# An antibody Fv against a DUF427 protein

The starting design was an antibody Fv that sat on a DUF427 domain-containing protein from Pseudomonadota, using loops from both its heavy chain (HC) and light chain (LC). All structures and binding outcomes here were computed, and none was tested by experiment.

Target sequence: MTHTAIWHGKVIAASDRTLEVGGYVYFPRESVQMELLTASARTADDLKCPHGVRFYDLADGGAVSKRAAWSYEAPQPAMKPVDHWIGFWEDVEIK

Starting design: VH: QVQLVESGPGRVKPSQTLSLTCTVSGDSISDSYYDLNWIRQPAGKELEWIGRITPSGVASYNPSLKSRVTISVDRSKNEFSLTLNSVTAADTAVYFCGRNNPFIPEGYWGQGTLVTVSS VL: AIQMTQSPSTLSASVGDRVTITCRASQDIGLFLAWYQQKPGKAPKLLIYDASNLYSGVPTRFSGSGSGTEFTLTISSLQPDDFASYYCQQYFRGYTFGRGTKVEIK

This is the structural model for those sequences.
């Protein structure tokens, strides 16, 4: 599938190899501007995720969107298709 | 510990707008990563998902209702709301608010509120 | 939209019976299926997520299986507290519920 992720008017990911899983669109890591992503502090709730979720903050200049991206880094079978891919939500627009 | 409570009028006239509010206590919408959902159930019928909204205000809706529904969030009041336009008798149902975490297997639902659409 | 066909619509059973409820999706949903229990006048309660994973605090007599388009909820030995309605729900694309199965006393 073909998608573009737009954050504050900036294209932060674009790929024709996206997957939609569980109502969210996942991008291969190589299609994502990973320099804009910084790993979020892990919470107790994050550690409960059966798929090993890691959240990322998006930051560019003075703009910050906390926990606006994630990746499953120890996925169970349901999330294996998007192992280490990047999902976006919050103020990230998916087209 | 986390509680969700639906509030709004129990009766709405045909062609009018149904408006409901869900108040969340025991956790902050601003600090959460939960999808905030509205679901309804007509008497003796299946549950129907209406839509969801993220804490930042990004909504998605059931395609069958999309033209008539709006969901919004007020993070300062720790509430989220449902507006359904142009109601008919078919919109009579128990309305539940809930939260679902796509990342953690959790499910919290309110107790539900009956909304009757009648003259 | 993904349709969920649940069967049977009503099931009569006795305490101690093994109960099986099935759910069929109109397209492949992988493992993105949940099972809920609902008692009259109450909100549904989550039993099973990701087709087969038991939610915290749910008795082990409940189990789920299946993938793709066909899914099963099993209650190994029905207890008095288990007389309720049961719903499957897909969450692959949007959310769609089955029409429910009412489990009644025989």

Numbering runs sequentially along each chain, not by an antibody scheme. Binder residues carry HC or LC, and unprefixed residues are the target's.

HC Phe103 rested against a hydrophobic patch formed by Val53, Phe55, Trp70 and Tyr72. CDR-H1 reached Asp45 and Tyr24, CDR-H2 lay along Trp89 and Glu90, and the LC covered Glu20 to Gly22 and the helix from Pro77 to Met79. Each mutant was built on, and compared with, the best design so far, called the template.

## Contacts across both chains

The predicted verdict on HC S56E+F103G was reduced binding. HC Ser56 had hydrogen-bonded to Glu90, and HC Phe103 had covered the hydrophobic patch. The mutant could not be placed reliably. Stripping away the ring and setting an acid beside Glu90 were both plausible causes.

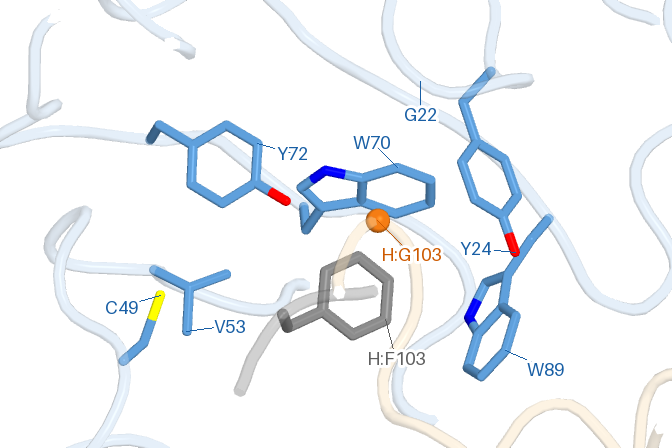
HC F103G is overlaid on the earlier pose near Val53, Trp70 and Tyr72, with the old side chain gray, the new one orange and target residues blue. Throughout, dashed lines are the polar contacts of just the one model drawn; the discussion ignores those that don't recur across predictions.

LC D50S+R93A, compared with the template, produced looser modelled binding. LC Asp50 had hydrogen-bonded to His51 and touched Ala78, while LC Arg93 had formed a salt bridge with Glu20. Shortening both may have cost those contacts, but the mutant's position was uncertain.

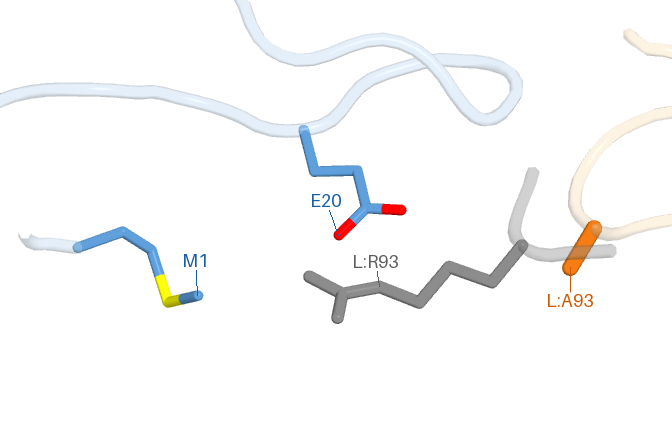
LC R93A is shown with Met1 and Glu20.

With HC S56T, predicted affinity was maintained. Threonine kept a hydroxyl, hydrogen-bonded to the Glu90 backbone and leaned against that residue. Meanwhile HC Thr54 left Trp89 and HC Val58 left Glu90, suggesting an even trade.

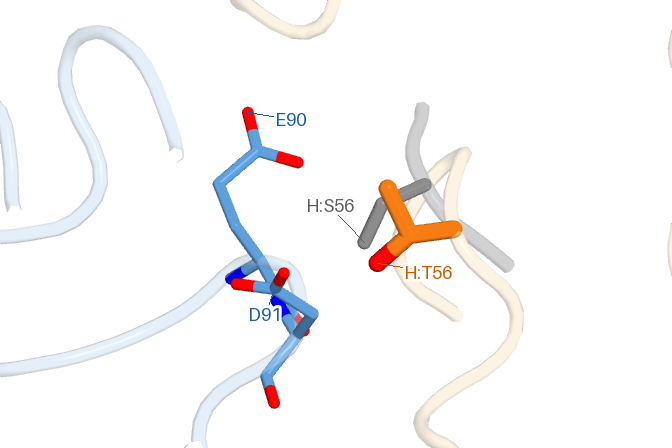
HC S56T is shown with Glu90 and Asp91.

Given HC Y33W+LC D50Y, affinity was expected to decrease. HC Tyr33 had lain against Asp45, Phe55 and Trp89, and LC Asp50 against His51 and Ala78. No dependable complex emerged. Either larger side chain might have crowded its site.

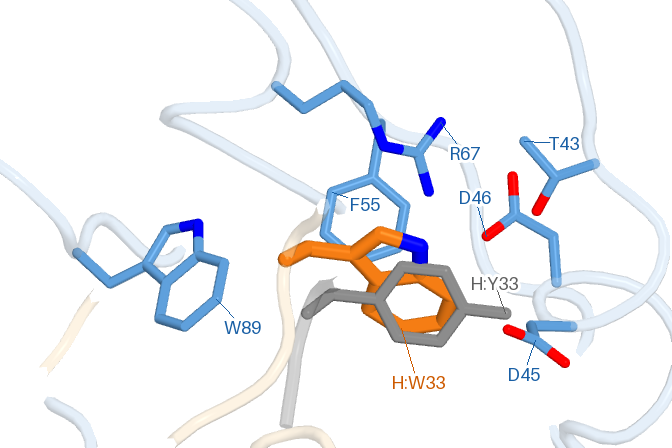
HC Y33W is shown with Asp45, Phe55 and Trp89.

The computed verdict on LC L31F was reduced binding. Leucine had fitted against Pro77 and Ala78, whereas the phenylalanine mutant found no convincing placement. This helical surface may have left too little room for a rigid ring.

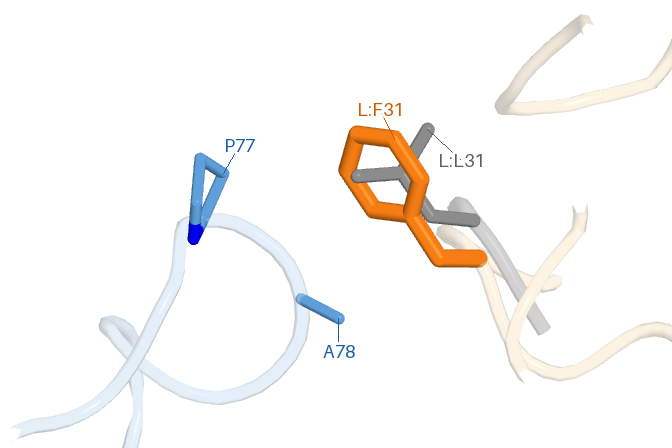
LC L31F is shown with Pro77 and Ala78.

HC Y33M gave predicted binding equivalent to the template's. Methionine reached the same Asp45, Phe55 and Trp89 as tyrosine, so a flexible hydrophobic chain could apparently stand in for the ring.

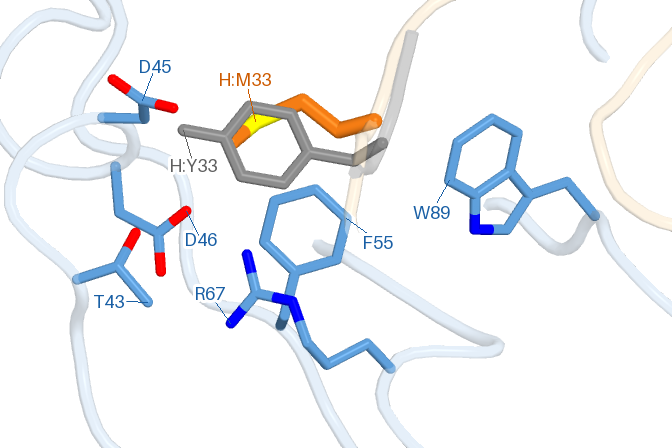
HC Y33M is shown with Asp45, Phe55 and Trp89.

## Around Tyr24, Trp89 and the acidic residues

With HC D35M+R52M, modelled affinity held steady. The hydrogen bond from HC Asp35 to Tyr24 became a glancing touch, and HC Met52 lost the hold that arginine had on that ring. Contacts with Asp45 and Trp89 also thinned. New ones, from HC Ser32 to Glu90 and HC Ile104 to Lys48, may have compensated.

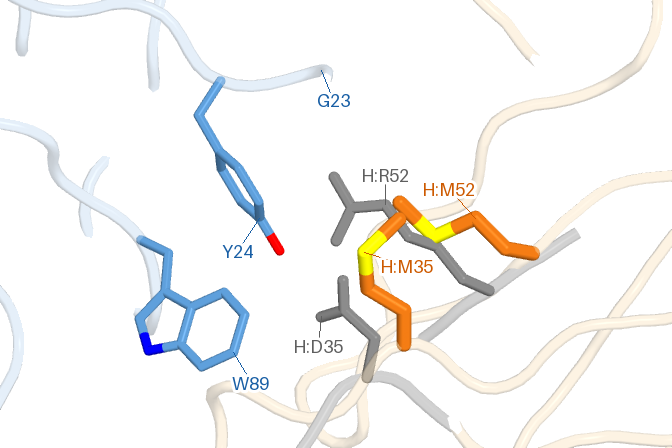
HC D35M+R52M is shown with Gly23, Tyr24 and Trp89.

After HC S56H+V58Y, affinity was expected to stay put. Histidine preserved a hydrogen bond to Glu90, and tyrosine extended valine's reach from Glu90 to Asp91, but HC Pro55 came away from Trp89. The added bulk brought no evident gain, and the starting design remained the template.

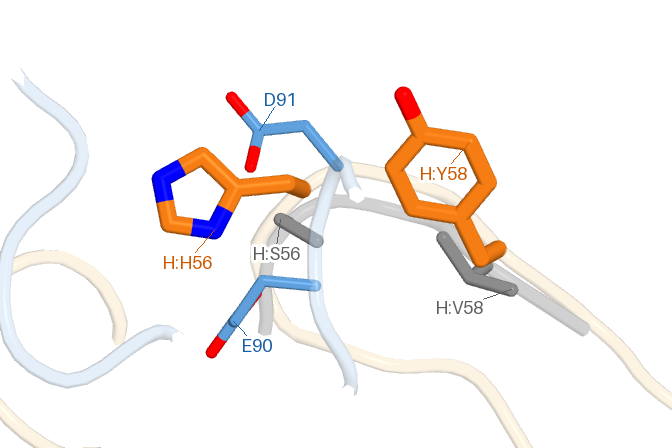
HC S56H+V58Y is shown with Glu90 and Asp91.

The predicted verdict on HC T54R was greatly improved binding. Threonine had only touched Trp89, while arginine kept that contact and added a salt bridge to Glu90. Its long stem and positive tip suit an aromatic residue next to an acid. That pairing probably outweighed HC Tyr33 and HC Pro55 leaving Trp89, and HC Asp31 nearing the like-charged Asp45. This mutant became the template.

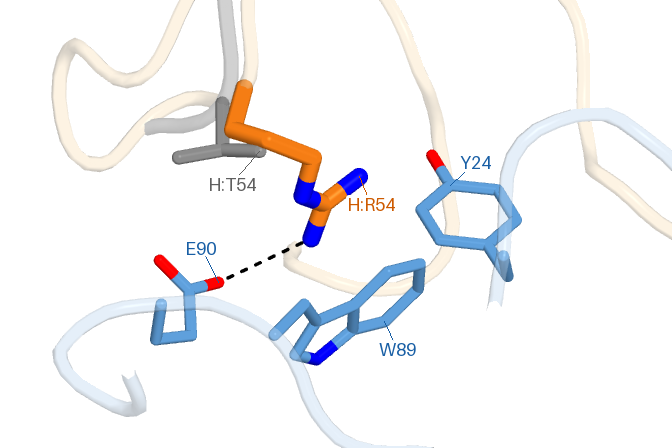
HC T54R is shown with Tyr24, Trp89 and Glu90.

HC S32R, set against the new template, produced equivalent computed binding. Serine's hydrogen bond to Arg67 gave way to a salt bridge with Asp45. However, Glu90 lost both its salt bridge to HC Arg54 and its hydrogen bond to HC Ser56, so one charge pair seemed merely to replace another.

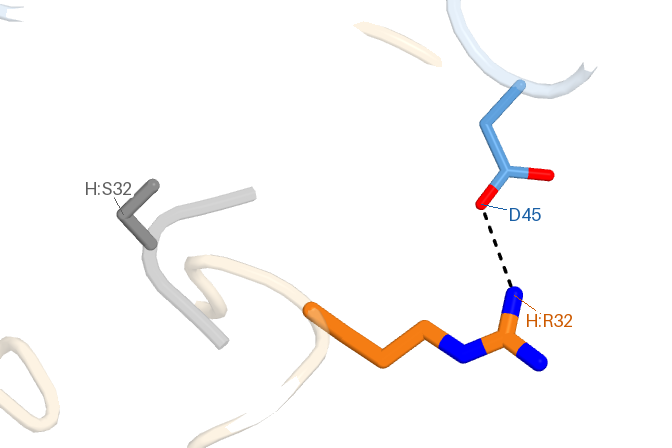
HC S32R is shown with Asp45, the old binder overlaid on the new pose.

With HC S56D, predicted affinity worsened. Serine had hydrogen-bonded to Glu90, but aspartate made no lasting target contact. HC Arg54 left Trp89 and bonded to the Gly23 backbone, while HC Tyr33 moved from Asp45 to Trp89. Repulsion from Glu90 would explain this, and would fit the earlier results with glutamate, threonine and histidine.

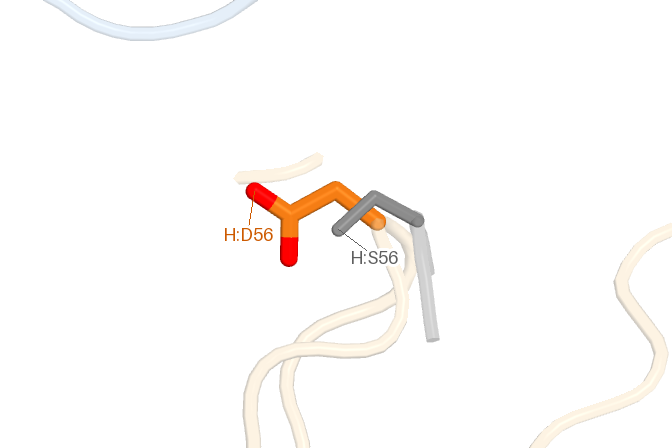
HC S56D is shown with the old binder overlaid on the new pose and no target residue near enough to draw.

Given HC R54L+LC D50S, affinity was expected to fall sharply. The template's arginine had engaged Trp89 and Glu90, and its aspartate had touched Ala78. The mutant had no trustworthy placement. Leucine cannot form a salt bridge, a likely cost, although the LC edit may have contributed.

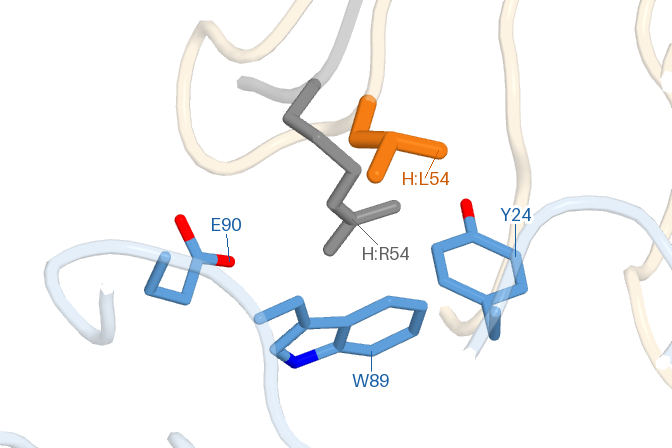
HC R54L is overlaid on the earlier pose with Tyr24, Trp89 and Glu90.

## The CDR3 loops and their neighbors

The modelled verdict on HC P102V+LC F92G was improved binding. Valine kept proline's contact with Tyr24 and also reached Trp89. Glycine gave up phenylalanine's contact with Val21 and its backbone hydrogen bond to Gly22, only brushing Glu20 and Val21, while LC Tyr95 settled against Gly22. Better hydrophobic fit or freer loops could have helped, but neither edit was tried alone. Both were carried into the template.

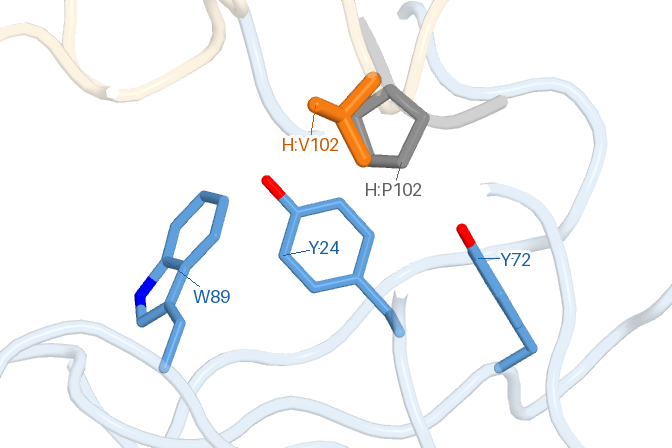
HC P102V is shown with Tyr24, Tyr72 and Trp89.

HC R52P+R54S produced far looser predicted binding than the template. HC Arg52 had by then been hydrogen-bonding to the backbone of Gly22 and Gly23 and resting on Tyr24, while HC Arg54 held Trp89 and Glu90. The mutant could not be positioned with confidence. Neither short replacement could offer the same reach or charge, and proline may also have distorted the backbone.

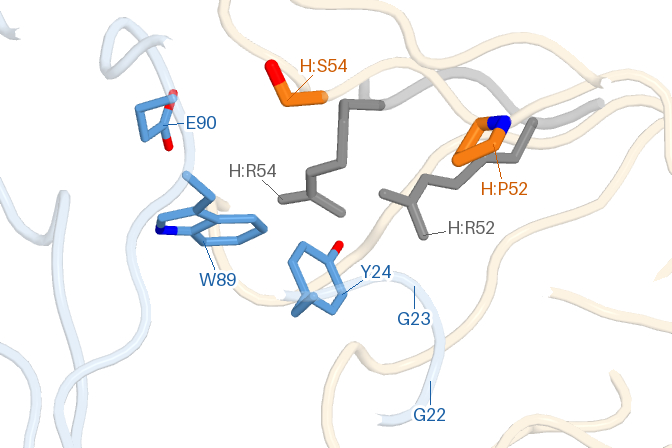
HC R52P+R54S is shown with Gly22, Gly23, Tyr24, Trp89 and Glu90.

With LC G30L+G92R, computed affinity improved. LC Gly30 had made no steady contact, and leucine grazed Leu19 and Pro81. Arginine added Leu19 to glycine's faint contacts with Glu20 and Val21, without a salt bridge. Such light touches did not clearly explain the gain. The pair joined the template.

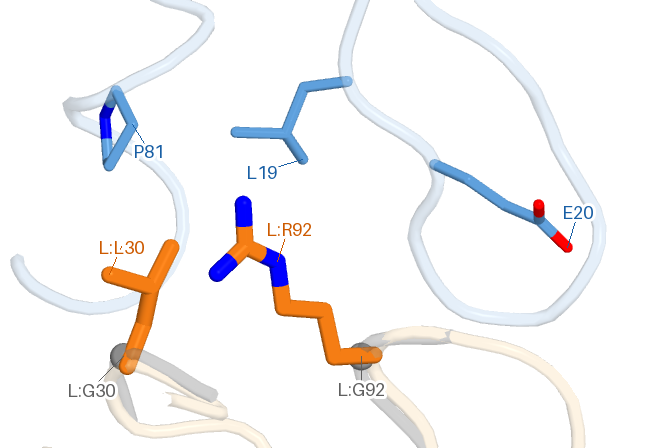
LC G30L+G92R is shown with Leu19, Glu20 and Pro81.

After HC R54Y+F103Y, affinity was expected to drop steeply. HC Tyr54 met Tyr24 in place of Trp89 and Glu90. HC Phe103 had touched Cys49, Val53, Phe55, Trp70, Tyr72 and Trp89, but tyrosine retained only Cys49 and Tyr72. The binder shifted, HC Tyr33 lost its hydrogen bonds to Asp46, and HC Asp35 no longer lay against Tyr24. The missing charge, a hydroxyl in a hydrophobic site, or both could have been responsible.

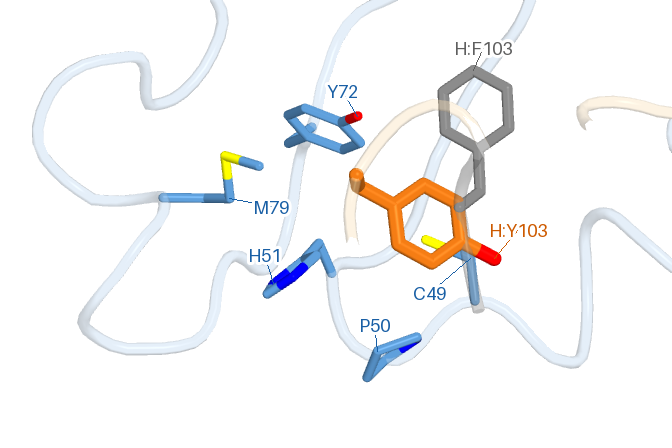
HC F103Y is shown with Cys49, Pro50, His51, Tyr72 and Met79, the old binder overlaid on the new pose.

The predicted verdict on HC Y33R was reduced binding. Tyrosine had touched Asp45 and Phe55 and hydrogen-bonded to Asp46. Arginine formed a salt bridge with Asp45 but let go of the other two. Since methionine had kept Phe55 and been tolerated in an earlier template, that hydrophobic contact may have mattered more than the new charge pair.

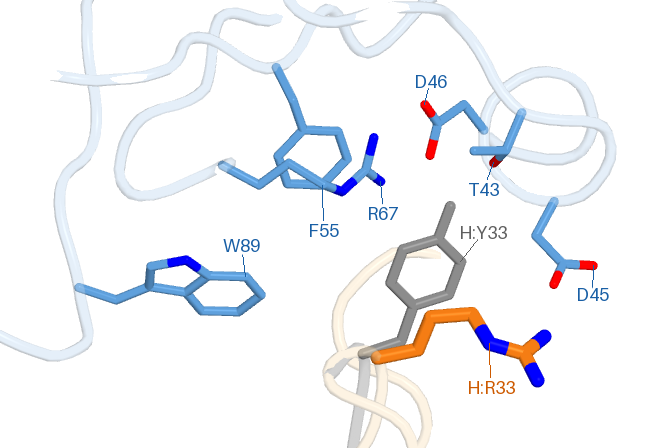
HC Y33R is shown with Asp45, Asp46 and Phe55.

## The whole interface

The best design carried HC T54R+P102V and LC G30L+F92R, the last reached by way of glycine. Its interface was confidently modelled, and its predicted binding was far better than the starting design's.

Final design: VH: QVQLVESGPGRVKPSQTLSLTCTVSGDSISDSYYDLNWIRQPAGKELEWIGRIRPSGVASYNPSLKSRVTISVDRSKNEFSLTLNSVTAADTAVYFCGRNNVFIPEGYWGQGTLVTVSS VL: AIQMTQSPSTLSASVGDRVTITCRASQDILLFLAWYQQKPGKAPKLLIYDASNLYSGVPTRFSGSGSGTEFTLTISSLQPDDFASYYCQQYRRGYTFGRGTKVEIK

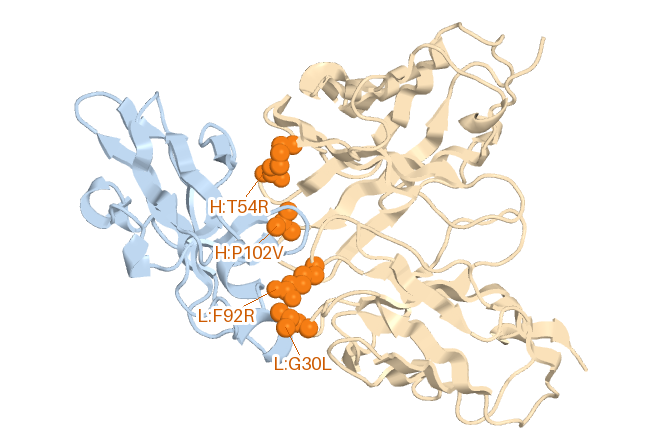
The final complex is shown with the target pale blue, the binder pale orange and the changed side chains as orange spheres.

The predictions favored arginine at HC 54, spanning Trp89 and Glu90, and this was the clearest single gain. Beside it, HC 56 suited a neutral hydrogen-bonding side chain. Phenylalanine at HC 103 covered the hydrophobic patch, though it was never changed alone. HC 33 suited a side chain that reached Phe55, such as tyrosine or methionine, and LC 31 preferred leucine to phenylalanine. Valine at HC 102, leucine at LC 30 and arginine at LC 92 were favored only as parts of paired edits.

The predictions argued against an acid at HC 56, extra bulk at LC 31, and paired edits that removed HC Arg54 or HC Phe103. New salt bridges to Asp45 brought no predicted benefit when established contacts were lost in exchange.